The target is a protein annotated as an antibiotic biosynthesis monooxygenase, and the sequence here may cover just one domain. Its binding site spans a helical stretch, a strand and nearby loops, mixing hydrophobic patches with charged side chains.

Target sequence: MHVTYATRFQVLPDRLERFMTLLNGVLDAMRKESAFREAVLHRDPDSACRLLLVETWQSHDEANGEQIHRPYRRAYHEALADLLVRPREVTEWRTLRTDRRAMQHESQIESPLASRHAGETVEARA

The starting design is a helical minibinder of 77 residues: PLREIVRVFYRVQNAHMYGDEVDPADLERALELVREYREARRIAPMMHRQLRRSGLFEENPEAQEVFDRLVEEGARA

The predicted pose of the binder on its target:
Amino acid sequence: MHVTYATRFQVLPDRLERFMTLLNGVLDAMRKESAFREAVLHRDPDSACRLLLVETWQSHDEANGEQIHRPYRRAYHEALADLLVRPREVTEWRTLRTDRRAMQHESQIESPLASRHAGETVEARA
Amino acid sequence: PLREIVRVFYRVQNAHMYGDEVDPADLERALELVREYREARRIAPMMHRQLRRSGLFEENPEAQEVFDRLVEEGARA
Repeated sequence: MHVTYATRFQVLPDRLERFMTLLNGVLDAMRKESAFREAVLHRDPDSACRLLLVETWQSHDEANGEQIHRPYRRAYHEALADLLVRPREVTEWRTLRTDRRAMQHESQIESPLASRHAGETVEARA
Repeated sequence: PLREIVRVFYRVQNAHMYGDEVDPADLERALELVREYREARRIAPMMHRQLRRSGLFEENPEAQEVFDRLVEEGARA
């Protein structure tokens, strides 16, 4: 069973560029690990300095703190006290369900009735 | 004071993460800050949880005692 960590950051306004550089460096290395599944980094629409990182790993011992000791995280960890308004908040979750957009069919502009076998998709755009 | 408790917390966490000894002065300073400042008390439960997850308290009972106290003083009956 996969494990997901949600990390909330409050970054000092003058430190955002350095924080992003360090965090992106960690993510670039982290995505290469065999236990890594995915990560999505979000920004609060009302504050560029409030970020949410959601990362998912296999539910092995790697998730029990071994990955936190990786050398590629060291510069990031050592800088955090100078980058954050308050300690980052980490919560742990077990994944129950993951959904992805179904693959779109190129010809799915035909009659809905002709497509009742499933696979009916039309480009939707927000 | 908020920036000071953040620095103390990360010194403790980083020492453990990278195999250094936790400085007892940092533990004492964390207690002082929680006693004096509401902002430090507010984050005490999160600090405790993260240090427990890291395995620090299994290796350092003094740190556990300090951070248990931080949470107790941050909680109101």

Every structure and binding effect here comes from computation, and none has been measured. At the start, the binder's first helix lies against target His77, Leu80, Ala81 and Pro87, while its third helix reaches target residues 87 to 90. All changes are to the binder, and each variant is built on and compared with the running best.

## Variant 1: positions 17 and 38

Q: Met17 rests against target His77, while Arg38 has no lasting contact. What happens on changing methionine 17 to arginine and arginine 38 to proline?

A: Computed binding holds about level, so the starting design stays. Arg17 keeps target His77, adds Ile68 and hydrogen-bonds through its backbone to His69. Repulsion from nearby target Arg88 may cancel those additions.

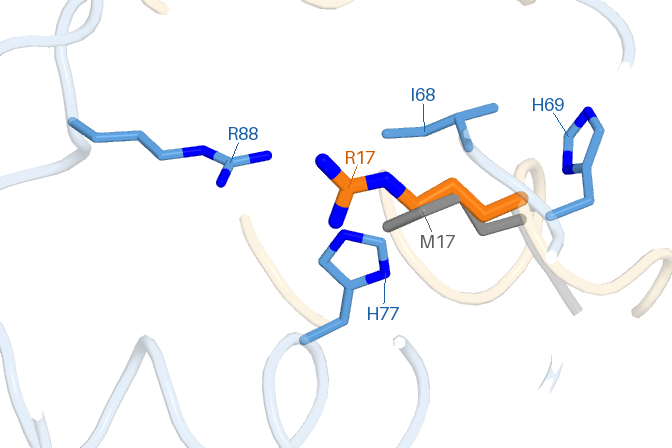
Methionine 17 to arginine, with the old side chain gray, the new one orange, and target Ile68, His69, His77 and Arg88 blue. Only one of the repeated predictions is pictured each time, with dashes for its possible hydrogen bonds; a bond that most other predictions lack is treated as absent in the text.

## Variant 2: positions 3 and 14

Q: Arg3 only grazes the target around Asp82, and Asn14 touches target His77 and hydrogen-bonds to its backbone. How about arginine 3 to histidine with asparagine 14 to phenylalanine?

A: The pair is expected to help and becomes the running best. His3 hydrogen-bonds to target Asp82, and Phe14 lies against target His77 and Leu80. An aromatic ring plausibly covers this patch better than a small amide, though either change could be responsible.

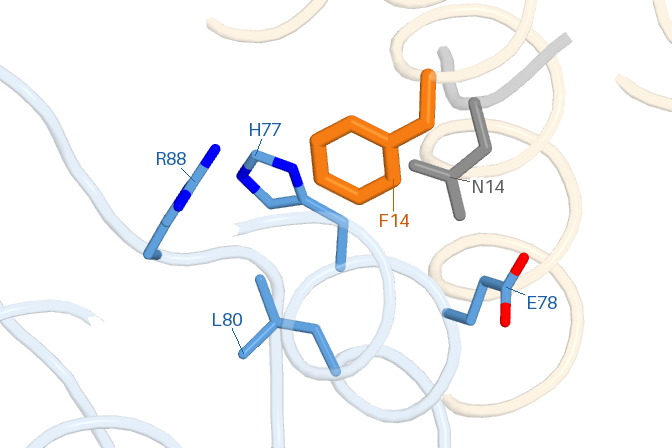
Asparagine 14 to phenylalanine, beside target His77, Glu78, Leu80 and Arg88.

## Variant 3: positions 9 and 59

Q: Phe9 sits on target Pro87, and Glu59, in a loop, has no regular partner. What comes of phenylalanine 9 to tyrosine and glutamate 59 to asparagine?

A: Computed binding goes down, and neither is kept. Tyr9 touches the same proline and Asn59 finds no partner, so the contacts leave the loss unexplained.

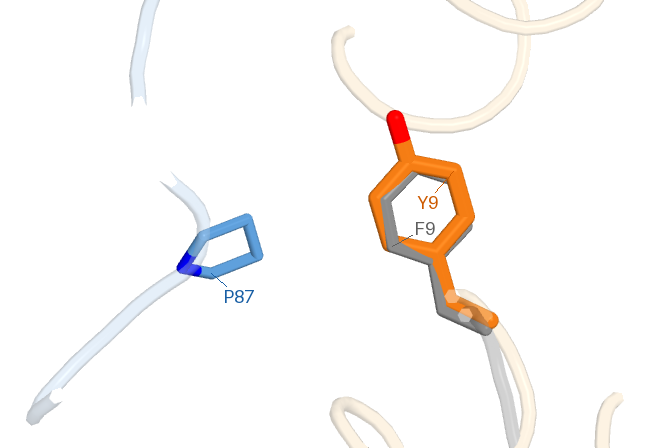
Phenylalanine 9 to tyrosine near target Pro87, with the old binder overlaid on the new pose.

## Variant 4: positions 16 and 45

Q: Neither His16 in the first helix nor Pro45 in the third consistently meets the target. What do histidine 16 to leucine and proline 45 to glutamate do?

A: They bring a predicted gain and are carried forward. Neither new residue engages the target, though binder Leu2 picks up target Arg86 and a few other contacts lapse. Leucine and glutamate both suit helices, so the benefit may lie in the binder's own fold.

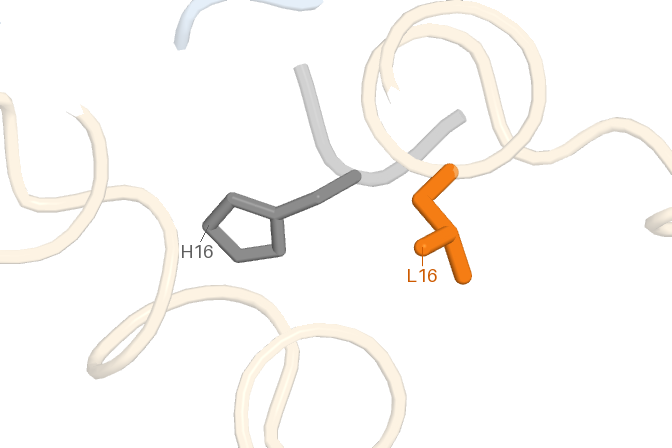
Histidine 16 to leucine, with no target residue near enough to show.

## Variant 5: positions 38 and 59

Q: Arg38, in the third helix, still has no partner, while Glu59 now skims target residues 64 to 67. What follows from arginine 38 to proline with glutamate 59 to asparagine?

A: Computed binding goes up, giving a new running best. Asn59 hydrogen-bonds to the backbone of target Asn64, possibly anchoring the binder's loop, and Phe14 trades target Leu80 for Arg74 and Glu78. Both changes appeared earlier in pairs that brought no gain, so context seems to matter.

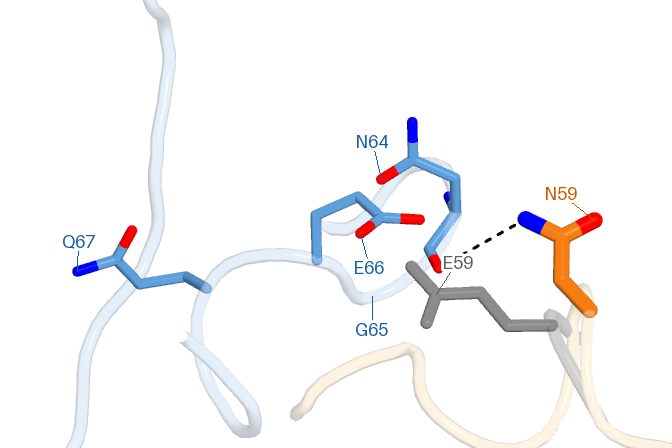
Glutamate 59 to asparagine, alongside target Asn64, Gly65, Glu66 and Gln67.

## Variant 6: positions 50 and 54

Q: In the third helix, Gln50 hydrogen-bonds with target Arg125 and the Arg88 backbone and touches Val90, while Ser54 meets target Ile68. What about glutamine 50 to valine and serine 54 to aspartate?

A: The predicted loss is large. The binder shifts, Val50 holds no contact, and Asp54 lands near target Glu92. Lost hydrogen bonds and repulsion between the two acids probably both contribute.

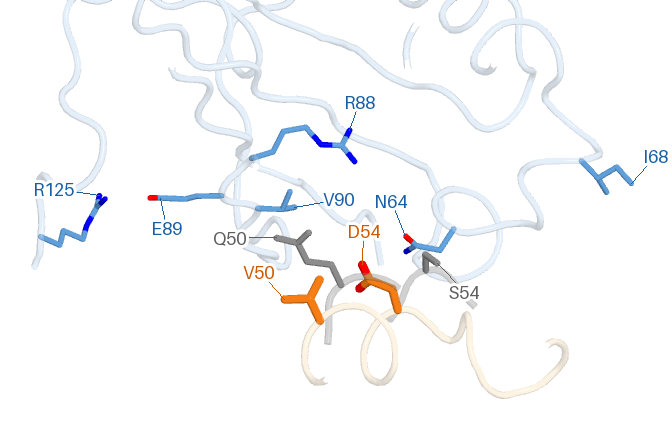
Glutamine 50 to valine and serine 54 to aspartate, with target Ile68, Arg88, Val90 and Arg125.

## Variant 7: positions 18 and 46

Q: Tyr18 nestles among target His69, Arg74 and His77, hydrogen-bonding to the backbone at Arg70 and Arg74. Met46 covers target Pro87. How do tyrosine 18 to histidine and methionine 46 to phenylalanine fare?

A: They are expected to hurt badly. The binder can no longer be placed reliably, so its new contacts are unknown. Histidine may lack tyrosine's reach, or the rigid phenylalanine may fit poorly.

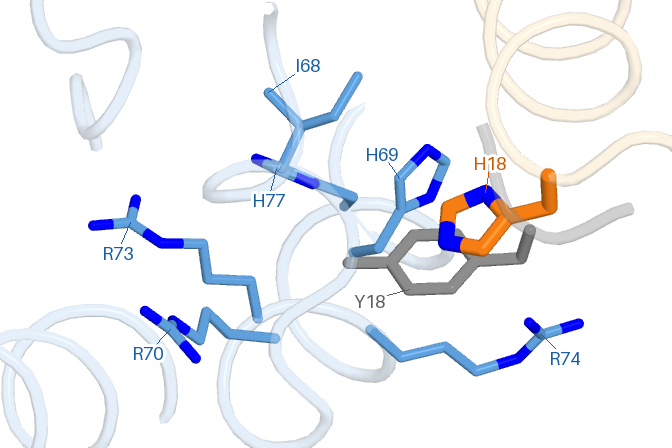
Tyrosine 18 to histidine, with target His69, Arg70, Arg74 and His77.

## Variant 8: positions 43 and 55

Q: Ile43 leans on target Pro87, and loop residue Gly55 brushes target Glu62, Asn64 and Gly65. What is the effect of isoleucine 43 to leucine and glycine 55 to arginine?

A: Computed binding goes down sharply. The binder moves, with Leu43 still on the proline and Arg55 unpartnered. The loop may need glycine's small size or backbone freedom.

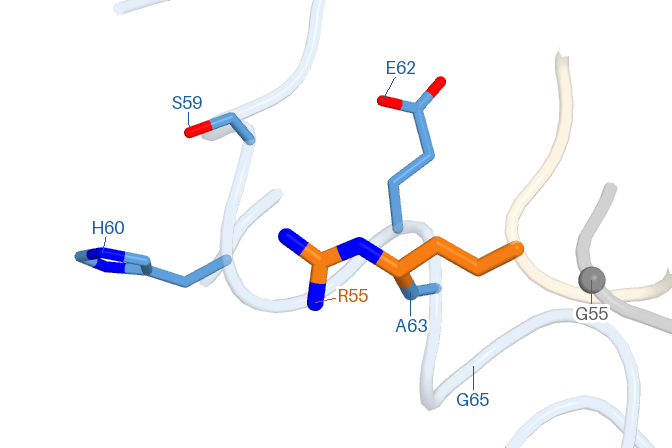
Glycine 55 to arginine, near target Glu62, Ala63 and Gly65.

## Variant 9: positions 17 and 51

Q: Met17 now spans target Ile68 and His77, while Leu51 just reaches that isoleucine. Where do methionine 17 to leucine and leucine 51 to phenylalanine lead?

A: To a large predicted loss. In a shifted pose, Leu17 swaps target His77 for His69, Phe51 has no stable contact, and Tyr18 loses its bond to target Arg70. Branched leucine may fit this spot less well than a long, flexible chain.

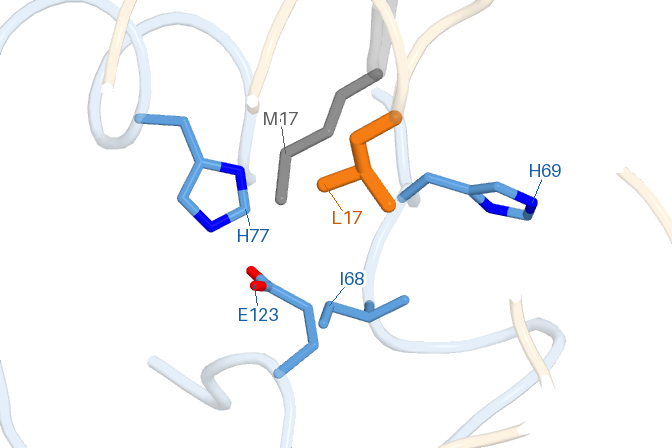
Methionine 17 to leucine, among target Ile68, His69, His77 and Glu123.

## Variant 10: positions 11 and 56

Q: Arg11 lightly touches target Ala81, and Leu56 lies against target Ile68. What if we change arginine 11 to methionine and leucine 56 to methionine?

A: This is expected to hurt. Met11 settles on target Ala81, but the binder shifts and both Met56 and Ser54 let go of target Ile68. Uncovering that hydrophobic side chain may outweigh the new contact.

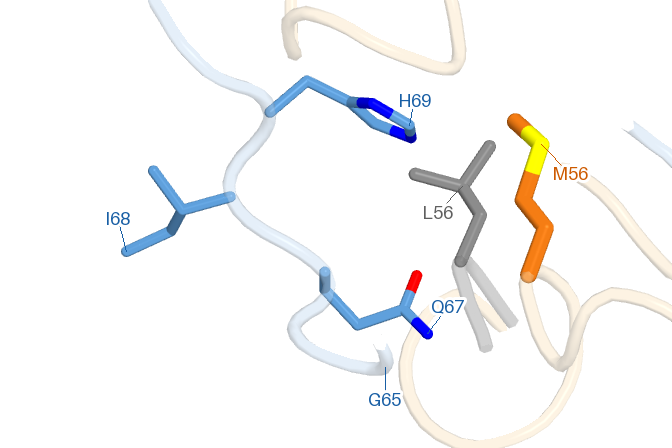
Leucine 56 to methionine, by target Gly65, Gln67, Ile68 and His69.

## Variant 11: positions 14 and 59

Q: Phe14 contacts target Arg74, His77 and Glu78, and Asn59 bonds to the backbone of target Asn64. What about phenylalanine 14 to asparagine with asparagine 59 to arginine?

A: The result is a predicted loss. Asn14 holds only target His77, regaining the backbone hydrogen bond there, while Arg59 rests on target Gly65 without the Asn64 bond. Reduced coverage and a looser loop are both plausible causes.

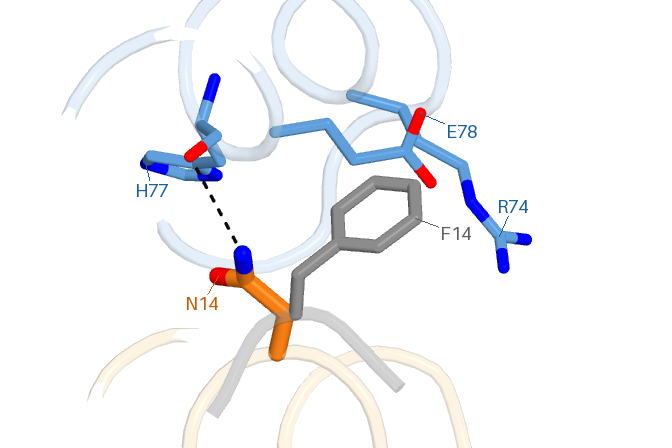
Phenylalanine 14 to asparagine, facing target Arg74, His77 and Glu78.

## Variant 12: positions 53 and 59

Q: Arg53 makes only glancing contact with target Glu62, Glu92, Glu123 and Arg125, and Asn59 holds target Asn64. How do arginine 53 to histidine and asparagine 59 to tyrosine compare?

A: Computed binding goes down. The binder repositions, with His53 grazing target Asn64 and Glu92, and Tyr59 lying on target Gly65. Again a bulkier residue 59 gives up the backbone bond, which may explain part of the drop.

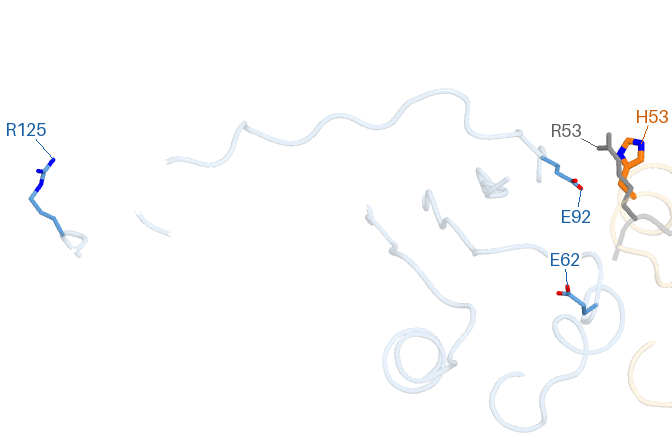
Arginine 53 to histidine, near target Glu62, Glu92 and Arg125.

## Variant 13: positions 46 and 53

Q: With Met46 on target Pro87 and Arg53 hovering near the target's glutamates, what comes of methionine 46 to valine and arginine 53 to histidine?

A: A steep loss is predicted. Neither new side chain keeps a target contact. Valine is probably too short to reach the proline, and mostly neutral histidine would give up arginine's attraction to the acids.

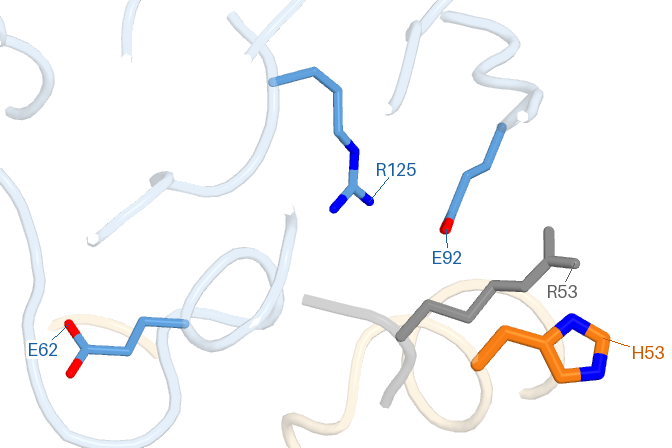
Arginine 53 to histidine, shown with target Glu62, Glu92 and Arg125.

## Variant 14: positions 13 and 53

Q: Gln13 skims target His77 and Arg88, and Arg53 is just as lightly engaged around target Glu92. What do glutamine 13 to isoleucine and arginine 53 to histidine bring?

A: Computed binding goes far down. His53 hydrogen-bonds to target Glu92, but Ile13 has no partner, the pose moves, and Met17 leaves target His77. All three pairs containing His53 fare worse, suggesting that arginine's charge or length matters, although none isolates it.

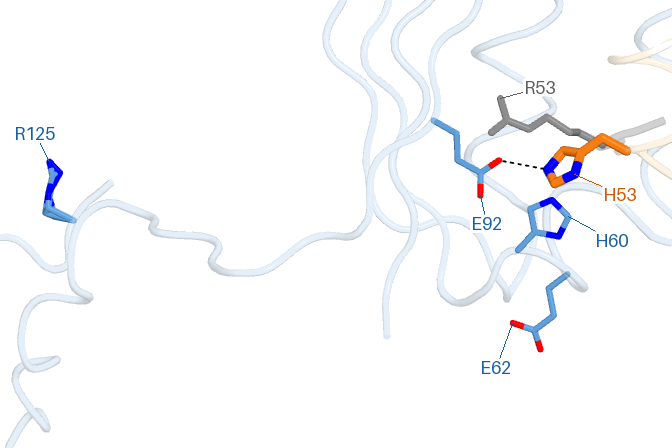
Arginine 53 to histidine, amid target His60, Glu62, Glu92 and Arg125.

## Variant 15: positions 7 and 50

Q: Arg7 forms a salt bridge with target Asp82, and Gln50 engages target Arg88, Val90 and Arg125. What happens with arginine 7 to phenylalanine and glutamine 50 to tyrosine?

A: They are expected to hurt a great deal. Phe7 lies on target Ala81 and Asp82, while Tyr50 meets target Ile68, Ala124 and Arg125, bonding to the Ala124 backbone. These contacts apparently cannot replace the salt bridge and the bond to target Arg88.

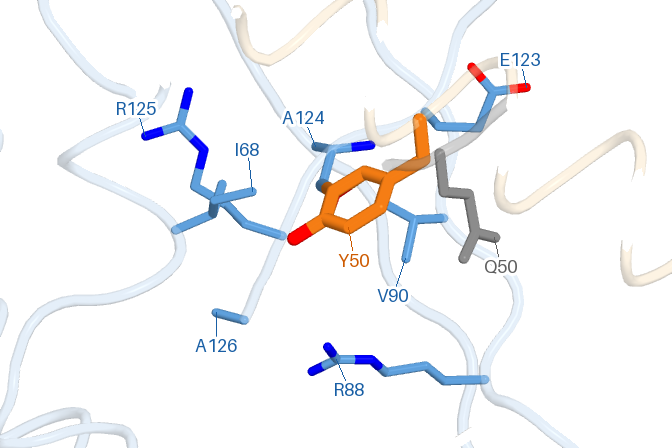
Glutamine 50 to tyrosine, with target Ile68, Arg88, Val90, Ala124 and Arg125.

## Variant 16: positions 2 and 17

Q: Leu2 touches target Arg86, and Met17 bridges target Ile68 and His77. How about leucine 2 to tyrosine and methionine 17 to leucine?

A: The pair gives a heavy predicted loss. Tyr2 keeps target Arg86, but Leu17 again trades target His77 for His69, and Tyr18 again loses target Arg70. The repeated pattern casts suspicion on Leu17 without proving it responsible.

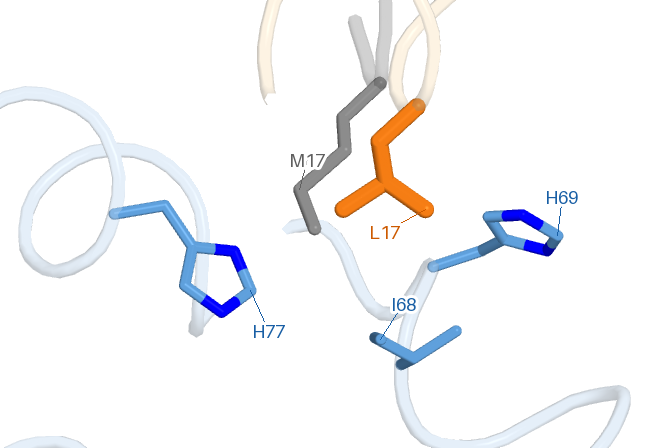
Methionine 17 to leucine, beside target Ile68, His69 and His77.

## Variant 17: positions 11 and 20

Q: Arg11 brushes target Ala81, and loop residue Asp20 makes a salt bridge with target Arg74. What follows from arginine 11 to tyrosine and aspartate 20 to histidine?

A: Computed binding goes down markedly. Tyr11 rests on target Ala81 and His20 hydrogen-bonds to target Arg74, probably a weak substitute for a charge pair. Binder Leu56 and Asn59 also lose their contacts.

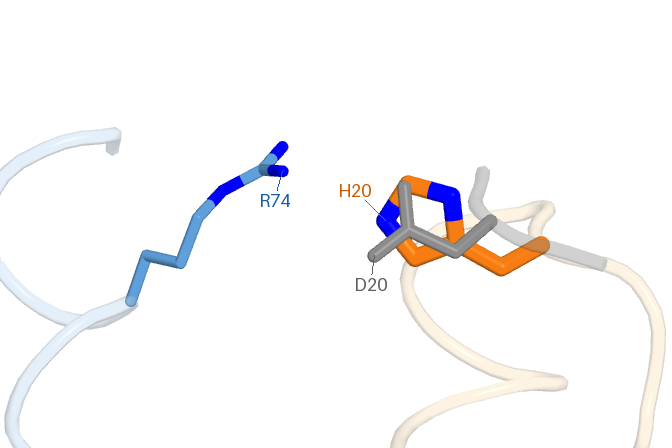
Aspartate 20 to histidine, next to target Arg74.

## Variant 18: positions 54 and 58

Q: Ser54 sits against target Ile68, and Glu58 against target Ala63. What is the effect of serine 54 to tyrosine and glutamate 58 to methionine?

A: They are expected to hurt considerably. Tyr54 turns to target Tyr5 and Val90, Met58 only grazes target Asn64, and Tyr18 loses its bond to target Arg70. The ring may be too large for serine's place beside the isoleucine.

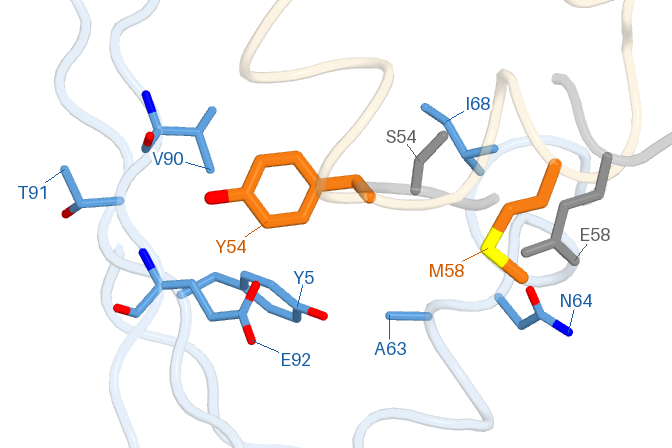
Serine 54 to tyrosine and glutamate 58 to methionine, with target Tyr5, Ala63, Asn64, Ile68 and Val90.

## What the target asks of a binder

The best design overall is variant 5, with predicted binding far better than the start. It carries arginine 3 to histidine, asparagine 14 to phenylalanine, histidine 16 to leucine, arginine 38 to proline, proline 45 to glutamate and glutamate 59 to asparagine.

Final sequence: PLHEIVRVFYRVQFALMYGDEVDPADLERALELVREYPEARRIAEMMHRQLRRSGLFENNPEAQEVFDRLVEEGARA

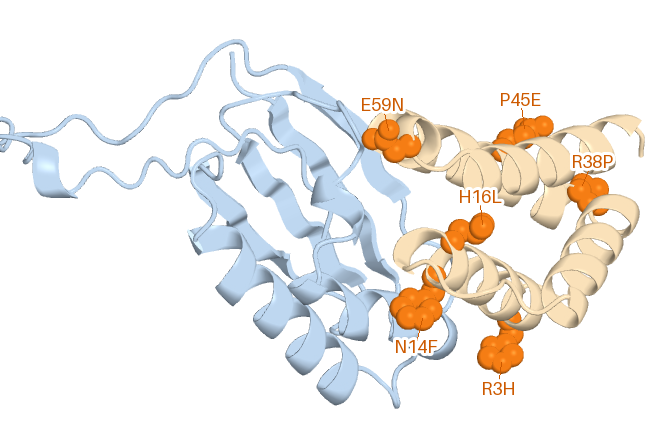
The final complex, with the target pale blue, the binder pale orange and side chains that differ from the start as orange spheres.

Because the changes came in pairs, preferences at single positions are inferences. On the first helix, the predictions favor a row of aromatics. Tyr10 covers target Leu80, Ala81, Leu84 and Pro87, Phe14 lies over target His77, and Tyr18 reaches the target backbone at Arg70 and Arg74. A long, flexible Met17 sits among them, and Arg7 and Asp20 flank the row, pairing with target Asp82 and Arg74.

On the third helix and the loop after it, they favor hydrophobic Ile43 and Met46 on target Pro87, with small Ser54 and hydrophobic Leu56 on target Ile68. The amides Gln50 and Asn59 suit the target backbone at Arg88 and Asn64. Gly55 and Arg53 look worth keeping despite their light contact, as do helix-friendly residues at 16 and 45.

The predictions argue against trading salt bridges or the bonds of those amides for bulk, replacing the interface methionines with branched residues, and placing an acid near target Glu92.